# Tuning an antibody Fv against V-type ATP synthase subunit F

The target is subunit F of an archaeal V-type ATP synthase.

Target sequence: MDIVVVGEENFTIGFRLAGVKRSIYAQYPEEYERALDGLLTDATAGIVIIPHHILHELSSSLRRRIEETTQPVVFPVGEKRNIDIKNQIIKVVGVDLWK

Starting Fv: VH: QVQLTESGPGLVAPSQSLSITCTVSGFSLTDYSVHWVRQPPGKGLEWLVVIWAKGSKHYNSALKSRLSISKDNSKSQVFLKMNSLQTDDTAMYYCARDMTSAYWGQGTTLTVSS VL: DIELTQSPATLSVTPGDSVSLSCRASQSVNDYLHWYQQKSHESPRLLIKYASELDSGIPSRFSGSGSGTDFTLSINSVETEDFGMYFCQQGRKPPYTFGGGTKLEIK

The predicted pose of the binder on its target:
């Protein structure tokens, strides 16, 4: 089970340095839509990290699919990047996905 | 069935404004982006602007000072306005649903002529 | 802005010939490269999306390849209905620019 980060280089680099092995570049809504559509059907994706601001740009149908799915869990992260990403994810999801 | 239909004034004098409407059916504007593309007679395609599902926009920078886009989700309409028209704005104007979609309108001709 | 350069500008062929059309991007567009056909007095028709994915209903004689900056549209055994203009478009970042087109015409 993987953790995947989706976003621009300045967003994804901090997560990659913190140990997230999969990243997908996206900047504009259509790129996020394509990436998330693929990850929602990816059995190896456990958690998907996106910038919080893009959540409001996603289509209504995709937002509904994200809210209904239990795997992957789509986890929005605020405009400031959190240094302690593992602990913040564990607090929200309730499980340690690195184990 | 997905359809897009452009409607506009046809003929406009220089320095006036263009207002054209893309009316859509078979999908919700809250689920898909709409792009505007124009094509001068005998020439290639020029991308103008996108409005994404939730209303954010991006304009072609060469035309940004003269373009505006808006939509009415409940009426299934997307509106394109262009100010300060010149003769080289003469073109066929298309709306399209997403750039990876097979769905384009039939286009509407704008002629800018005195 | 990402420029797309299509070559050749014109291809003159006989039905049954196989052809390749080139599109080169000024910077990487990954696989965000789409191909359209446009016949006289018609709207563009999507053929290939994401460099190599054939759109629904498009004949299998069309295929696309490439990634990054160099892309090719191939037509195996050109049919009479294939004559017209072909445009590439990048979908990587706005403005979502088009190439100048390649005209496929009968010899």
């Amino acid at each position: 089970m993987d953790i995947v980060v989706v976003g621009e280089e300045n967003f994804t680099i901090g997560f990659r340095l913190a140990g997230v092995k999969r990243s997908i570049y996206a900047q504009y809504p259509e790129e996020y839509e394509r990436a998330l559509d693929g990850l929602l059907t990816d059995a190896t994706a456990g958690i998907v990290i996106i910038p919080h601001h893009i959540l409001h740009e996603l289509s209504s149908s995709l937002r509904r699919r994200i809210e209904e799915t239990t795997q992957p869990v789509v986890f929005p992260v605020g405009e400031k990047r959190n240094i302690d990403i593992k602990n913040q994810i564990i607090k929200v999801v309730g499980v340690d996905l690195w184990k | 069935q997905v359809q897009l239909t452009e409607s506009g004034p046809g003929l406009v004098a220089p320095s006036q404004s263009l207002s054209i409407t893309c009316t859509v059916s078979g999908f919700s504007l809250t689920d898909y982006s709409v792009h505007w593309v124009r094509q001068p007679p005998g020439k290639g395609l020029e991308w103008l602007v996108v409005i994404w599902a939730k209303g954010s926009k991006h304009y072609n920078s060469a035309l940004k000072s003269r373009l505006s886009i808006s939509k009415d989700n409940s009426k299934s309409q997307v509106f394109l306005k262009m100010n300060s028209l010149q003769t080289d704005d003469t073109a066929m104007y298309y709306c399209a649903r997403d750039m990876t979609s097979a769905y384009w309108g039939q286009g509407t001709t704008l002629t800018v002529s005195s | 802005d990402i420029e797309l350069t299509q070559s050749p500008a014109t291809l003159s062929v006989t039905p049954g010939d196989s052809v390749s059309l080139s599109c080169r991007a000024s910077q990487s567009v990954n696989d965000y490269l789409h191909w359209y056909q446009q016949k006289s007095h018609e709207s563009p028709r999507l053929l290939i999306k994401y460099a190599s994915e054939l759109d629904s209903g498009i004949p299998s004689r069309f295929s696309g390849s490439g990634s990054g900056t160099d892309f090719t549209l191939s037509i195996n055994s050109v049919e009479t209905e294939d004559f017209g203009m072909y445009f590439c478009q990048q979908g990587r970042k706005p403005p979502y620019t088009f190439g100048g087109g390649t005209k496929l015409e009968i010899k």

The site has two main patches. One runs from target Tyr25 to Arg34, mixing tyrosines with the helical, acidic Glu30 and Glu31. The other runs from target His56 to Ser61, offering Glu57 and three serines. Numbering is sequential along each chain, with binder residues marked heavy or light.

Every structure and effect here comes from a computational prediction of the interface, and nothing is measured.

## Mutant 1: light p.Tyr32Leu, p.Tyr50Thr, p.Glu53Tyr, p.Tyr96Arg

Light Tyr32 rests against target Glu31 and Arg34, and light Tyr50 against that same arginine. Light Glu53 and Tyr96 graze target Arg34 and Tyr28, respectively.

In this binder, these mutations sharply reduce predicted binding. No reliable pose emerges, so any explanation is tentative, but removing two rings around target Arg34 may be costly.

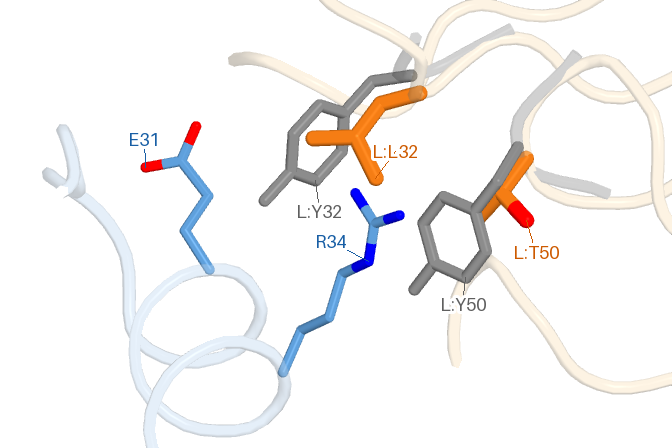
Light p.Tyr32Leu and p.Tyr50Thr, overlaid on the earlier pose near target Glu31 and Arg34, with old side chains gray, new ones orange and target residues blue. Here and below, any dashes link polar atoms that lie close in one sampled model; only those that persist from model to model count as bonds in the text.

## Mutant 2: heavy p.Trp52Gln, p.Ala53Tyr; light p.Tyr50His

Heavy Trp52 covers target Tyr28, Pro29 and Glu30, heavy Ala53 meets target Ser59, and light Tyr50 meets target Arg34.

This mutant's predicted affinity is far lower than the running best's. Its placement is uncertain, though glutamine seems a poor substitute for tryptophan's broad surface.

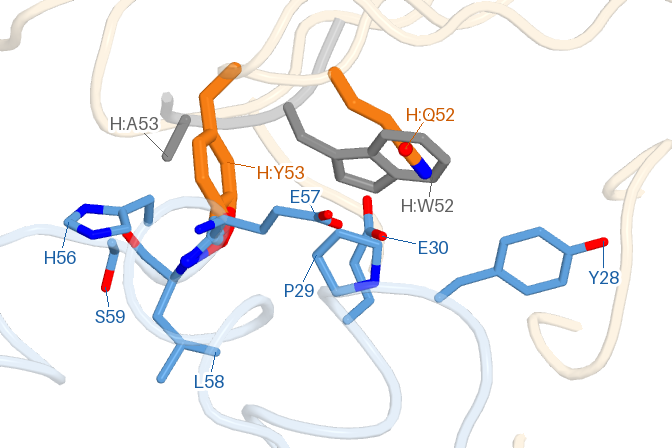
Heavy p.Trp52Gln and p.Ala53Tyr with target Tyr28 to Glu30 and His56 to Ser59.

## Mutant 3: heavy p.Lys54Ile, p.His58Phe; light p.Pro94Leu, p.Tyr96Lys

Heavy Lys54 lies along target His56 to Leu58 and hydrogen-bonds to target Ser60. Heavy His58, light Pro94 and, faintly, light Tyr96 touch target Tyr28.

Modelled binding, given these mutations, drops steeply. No dependable complex forms, possibly because three neighbours of target Tyr28 change together.

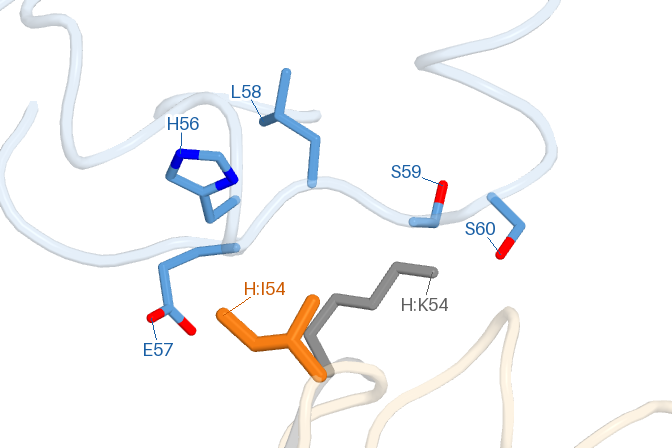
Heavy p.Lys54Ile, overlaid on the earlier pose beside target His56 to Ser60.

## Mutant 4: heavy p.Lys54Ser, p.Ser56Lys; light p.Tyr32Phe

Heavy Lys54 contacts target His56 to Leu58 and Ser60, while heavy Ser56 hydrogen-bonds to target Glu57. Light Tyr32 leans on target Glu31 and Arg34.

In this binder, the trio boosts predicted binding, making it the running best. Heavy Ser54 touches target Glu57, heavy Lys56 forms a salt bridge with it, and light Phe32 keeps the ring contacts.

Elsewhere, light Tyr96 replaces heavy Ser33 as a hydrogen-bond partner of target Glu30, which no longer sits near the negative heavy Asp98. Heavy His58 leaves target Tyr28. Better charge pairing plausibly explains the gain, though no mutation is isolated.

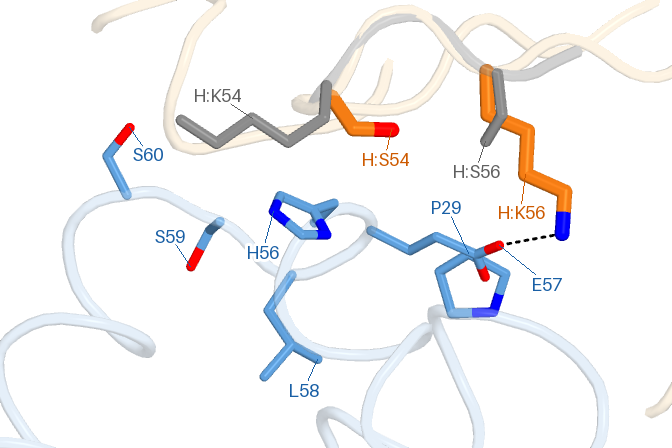
Heavy p.Lys54Ser and p.Ser56Lys with target Pro29 and His56 to Ser60.

## Mutant 5: heavy p.Asp31Trp, p.Met99Asn; light p.Glu53Tyr

In the running best, heavy Asp31 hydrogen-bonds to target Ser61's backbone and side chain. Heavy Met99 touches target Glu30, and light Glu53 forms a salt bridge with target Arg34.

Against the running best, expected affinity is much lower. The pose is unresolved, but losing two well-paired carboxylates is a reasonable suspect.

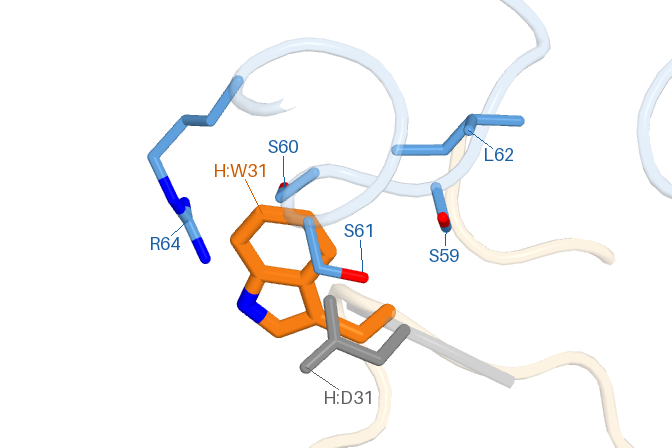
Heavy p.Asp31Trp, overlaid on the earlier pose near target Ser59 to Leu62 and Arg64.

## Mutant 6: heavy p.Thr30Ala, p.Asp31Lys

Heavy Thr30 shares a backbone-to-backbone hydrogen bond with target Ser60, and heavy Asp31 holds target Ser61.

Computed binding with this pair falls heavily, leaving no trustworthy pose. Alanine can still make a backbone bond, so suspicion leans toward lysine, whose side chain cannot accept hydrogen bonds as aspartate does.

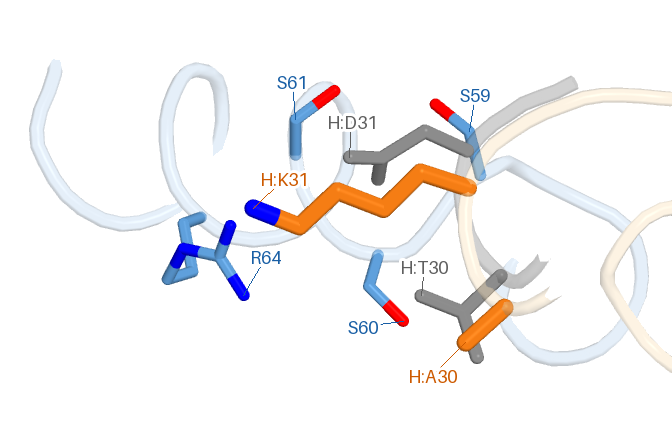
Heavy p.Thr30Ala and p.Asp31Lys, overlaid on the earlier pose near target Ser59 to Ser61 and Arg64.

## Mutant 7: heavy p.Asp31Glu; light p.Tyr96Ala

Heavy Asp31 hydrogen-bonds to target Ser61, and light Tyr96 to target Glu30.

Here the two mutations greatly reduce predicted binding, and the docking is unreliable. Glutamate keeps the charge but may overreach the serine, while alanine removes a ring and its hydroxyl. Either could be responsible.

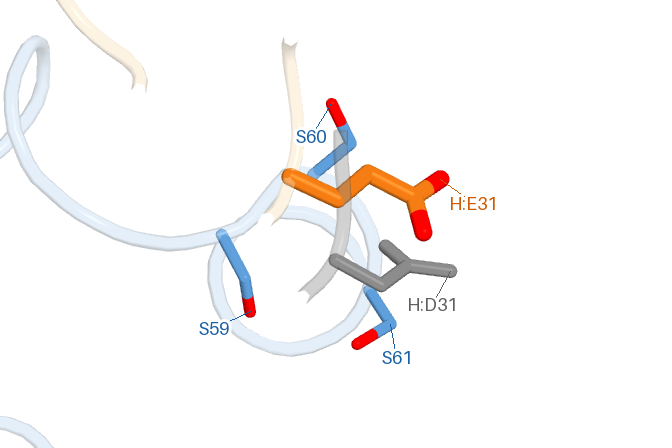
Heavy p.Asp31Glu with target Ser59, Ser60 and Ser61.

## Mutant 8: heavy p.Thr30Tyr; light p.Tyr50His, p.Lys93Ser, p.Tyr96Ile

Heavy Thr30 bonds to target Ser60's backbone. Light Tyr50, Lys93 and Tyr96 contact target Arg34, Tyr28 and Glu30, respectively.

The mutant's modelled affinity is far below the running best's. No convincing pose remains, perhaps because three light-chain contacts with one patch are disturbed.

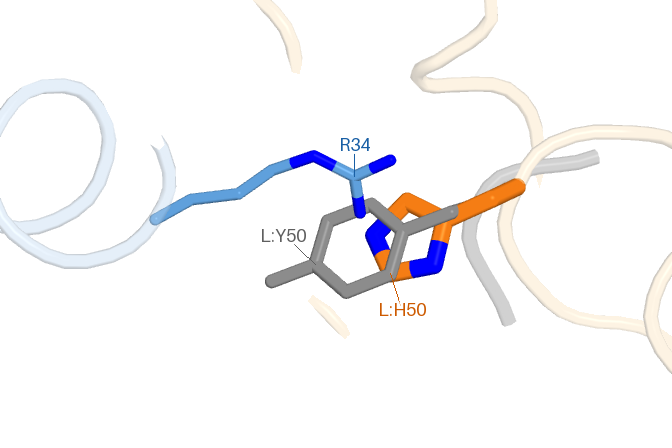
Light p.Tyr50His beside target Arg34.

## Mutant 9: heavy p.Ser54Lys; light p.Lys93Asn

Heavy Ser54, reverting here to lysine, touches target Glu57. Light Lys93 lies against target Tyr28.

Predicted binding, given this pair, drops. Heavy Lys54 regains its hydrogen bond to target Ser60 but approaches the positive target Arg63, and light Asn93 only brushes target Gln27 and Tyr28. Target Glu30 swaps light Tyr96 for heavy Ser33 and again sits near heavy Asp98, while light Phe32 loses target Arg34. Repulsion and looser packing may both contribute.

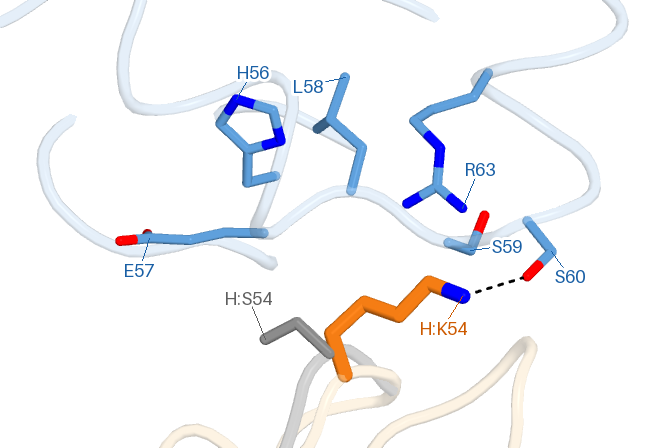
Heavy p.Ser54Lys with target His56 to Ser60 and Arg63.

## Mutant 10: heavy p.Thr30Val; light p.Tyr50Arg

Heavy Thr30 holds target Ser60 through the backbone, and light Tyr50 sits against target Arg34.

In this binder, the pair severely reduces expected binding. The placement is ambiguous, but an arginine facing target Arg34 would probably be repelled.

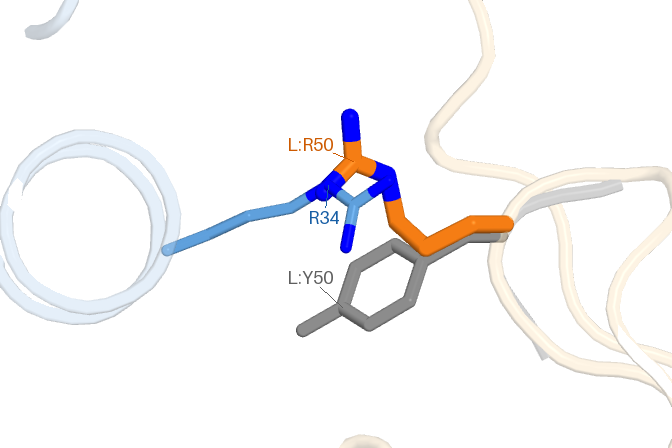
Light p.Tyr50Arg, overlaid on the earlier pose beside target Arg34.

## Mutant 11: heavy p.Trp52Leu; light p.Tyr50Ser

Heavy Trp52 spans target Tyr28 to Glu30, hydrogen-bonding to the glutamate. Light Tyr50 flanks target Arg34.

Predicted affinity versus the running best is much lower, with no settled pose. The smaller side chains probably cannot fill the space the rings leave.

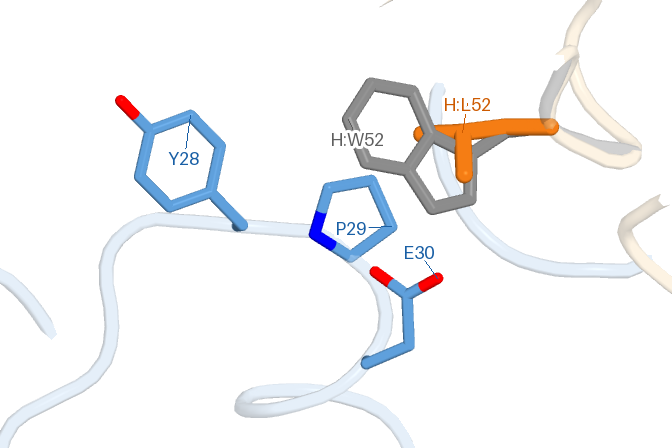
Heavy p.Trp52Leu, overlaid on the earlier pose near target Tyr28, Pro29 and Glu30.

## Mutant 12: heavy p.Thr30Asn, p.Lys56Arg; light p.Asp31Ala, p.Tyr96Asp

Heavy Lys56 and light Asp31 form salt bridges with target Glu57 and Arg34, respectively. Heavy Thr30 bonds to target Ser60, and light Tyr96 to target Glu30.

With these mutations, computed binding plunges and the pose is unreliable. Arginine keeps lysine's charge, so likelier causes are the deleted light-chain salt bridge and a new acid near target Glu30.

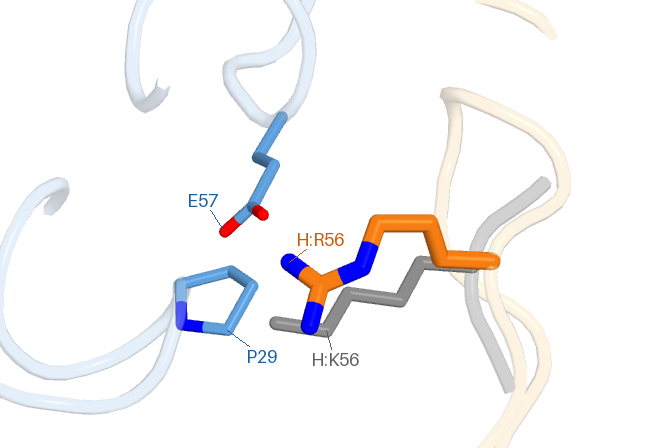
Heavy p.Lys56Arg, overlaid on the earlier pose near target Pro29 and Glu57.

## Mutant 13: heavy p.Ala53Val, p.Asp98Gly; light p.Asn30Arg, p.Asp55Gln

Heavy Ala53 touches target Ser59. The other three residues make no consistent target contact.

Together, these mutations boost predicted binding and are carried forward. Heavy Val53 meets target Glu57 and Leu58. Light Arg30 hydrogen-bonds to target Tyr25's backbone and forms a salt bridge with target Glu31, while heavy Asp31 gains a bond to target Ser60's backbone. Heavy Gly98 and light Gln55 still lack steady contacts, although removing two acids may suit this glutamate-rich site.

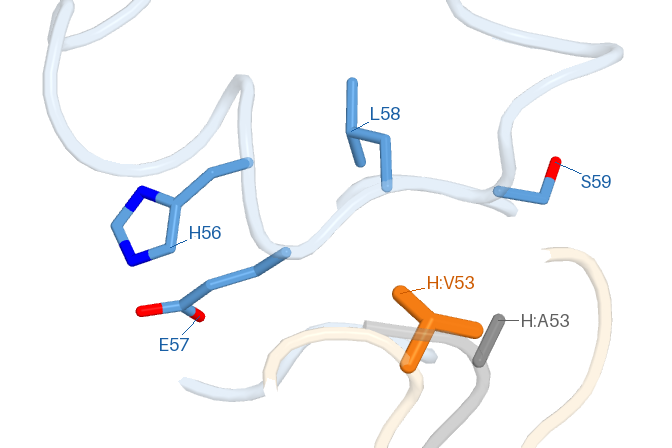
Heavy p.Ala53Val with target His56 to Ser59.

## Mutant 14: heavy p.Gly98Asn; light p.Pro94Ile

Heavy Gly98 has no stable target partner, and light Pro94 rests on target Tyr28.

This mutant's modelled affinity is higher, so it becomes the running best. Heavy Asn98 reaches target Glu30. Light Ile94 keeps the packing on target Tyr28 and adds a backbone hydrogen bond to it, plausibly using the amide hydrogen that proline lacks.

Neighbours also shift: heavy Asp31 and Ser33 gain contacts, while heavy Trp52, Val53 and Met99 give some up.

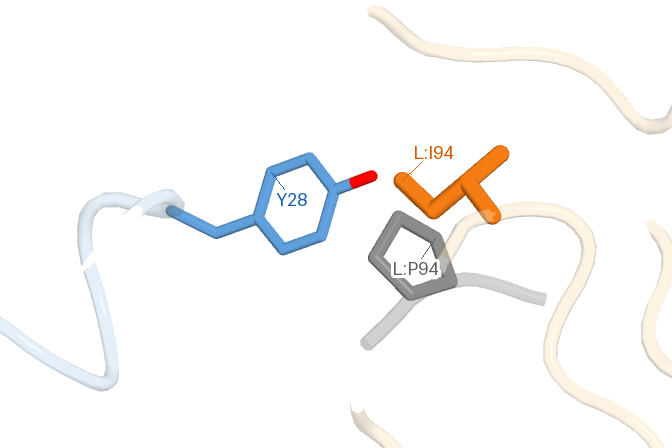
Light p.Pro94Ile beside target Tyr28.

## Mutant 15: heavy p.Thr30Leu, p.Ser33Asn

Heavy Thr30 bonds to target Ser60's backbone, and heavy Ser33 to target Glu30.

Predicted binding, given this pair, stays about level, and the running best is kept. Both hydrogen bonds survive, with heavy Asn33 also pressing against the glutamate. Heavy position 30 appears to work through its backbone, so the earlier losses involving it may stem from accompanying mutations.

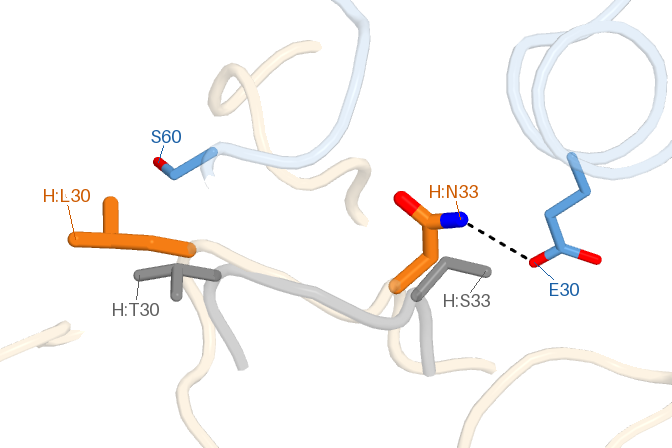
Heavy p.Thr30Leu and p.Ser33Asn with target Glu30 and Ser60.

## Mutant 16: heavy p.Asp31Gly; light p.Phe32Asp, p.Arg92Lys

Heavy Asp31 engages target Ser59 and Ser61. Light Phe32 now lies against target Tyr25 and Glu31, and light Arg92 against the same tyrosine.

In this binder, the set reduces computed binding. Heavy Gly31 and light Lys92 merely skim the target, light Asp32 sits near the like-charged target Glu31, and heavy Thr30 loses its backbone bond. Lost hydrogen bonds, thinner packing and repulsion probably combine.

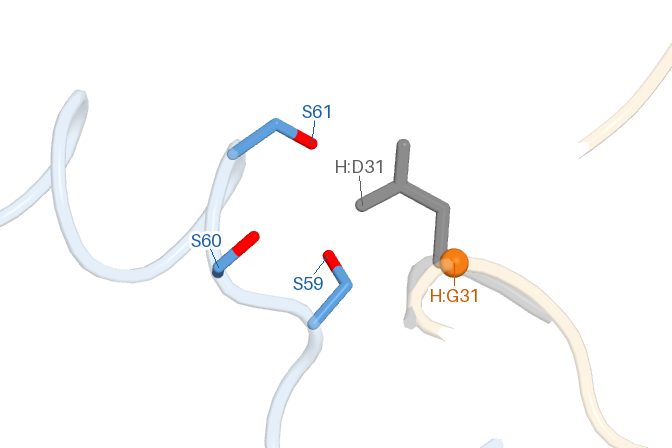
Heavy p.Asp31Gly with target Ser59 to Ser61.

## Mutant 17: heavy p.Trp52Ile; light p.Arg30Val

Heavy Trp52 covers target Tyr28 to Glu30. Light Arg30 now forms a salt bridge with target Glu9 and leans on target Tyr25.

Expected affinity is far lower than the running best's, with no credible pose. This fits a need for the tryptophan, though losing the arginine could matter too.

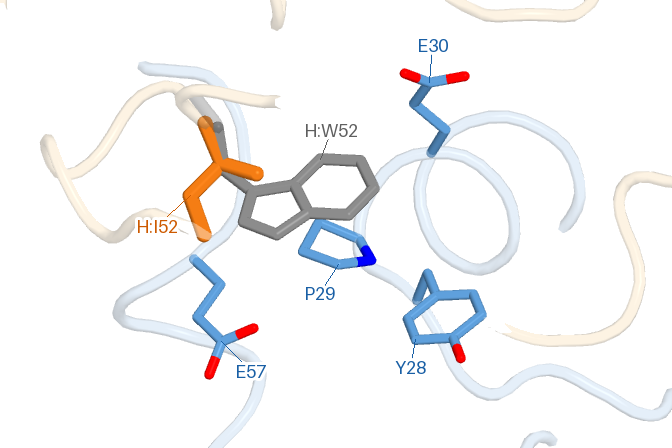
Heavy p.Trp52Ile, overlaid on the earlier pose near target Tyr28 to Glu30 and Glu57.

## Mutant 18: heavy p.Val53Lys; light p.Arg30Ile, p.Phe32Trp, p.Tyr50Phe

Heavy Val53 grazes target Glu57 to Ser59. Light Arg30 contacts target Glu9 and Tyr25, light Phe32 meets target Tyr25 and Glu31, and light Tyr50 meets target Arg34.

Modelled binding with these mutations drops sharply. Heavy Lys53 pairs with target Glu33 and bonds to target Glu57's backbone, both new rings touch target Arg34, and heavy Ser54 and light Asp31 gain polar contacts. However, light Ile30 disengages, and heavy Thr30 and Asp31 lose their bonds to target Ser60 and Ser61. Those losses apparently outweigh the new salt bridges.

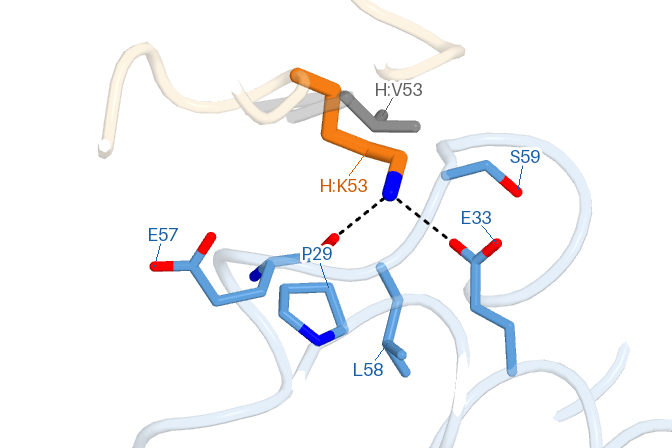
Heavy p.Val53Lys with target Pro29, Glu33 and Glu57 to Ser59.

## The overall best

Mutant 14 is the best design, with a confidently modelled interface and far better predicted binding than the start. It carries heavy p.Ala53Val, p.Lys54Ser, p.Ser56Lys and p.Asp98Asn, plus light p.Asn30Arg, p.Tyr32Phe, p.Asp55Gln and p.Pro94Ile.

Final Fv: VH: QVQLTESGPGLVAPSQSLSITCTVSGFSLTDYSVHWVRQPPGKGLEWLVVIWVSGKKHYNSALKSRLSISKDNSKSQVFLKMNSLQTDDTAMYYCARNMTSAYWGQGTTLTVSS VL: DIELTQSPATLSVTPGDSVSLSCRASQSVRDFLHWYQQKSHESPRLLIKYASELQSGIPSRFSGSGSGTDFTLSINSVETEDFGMYFCQQGRKIPYTFGGGTKLEIK

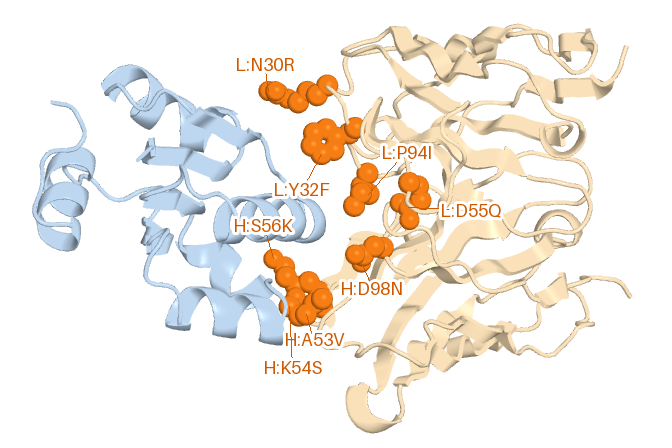
The final complex, with the target pale blue, the binder pale orange and side chains that differ from the start as orange spheres.

## What this target wants

Every mutant combines mutations, so preferences at single positions are inferences.

Around target Tyr25 to Arg34, the predictions favor rings: heavy Trp52 and light Phe32, Tyr50 and Tyr96. Light Ile94 adds packing and a backbone bond at target Tyr28. Target Glu30 is best served by neutral polar partners, namely heavy Ser33, His35 and Asn98, plus the backbone of heavy Met99.

At target Ser60 and Ser61, they favor the backbone of heavy position 30 and the short carboxylate of heavy Asp31. They also favor opposite charges: heavy Lys56 against target Glu57, light Arg30 near target Glu9 or Glu31, and light Glu53 against target Arg34.

They argue against stripping the rings, placing acids beside target Glu30 or Glu31, placing positive charges near target Arg34 or Arg63, and trading the serine hydrogen bonds for salt bridges elsewhere.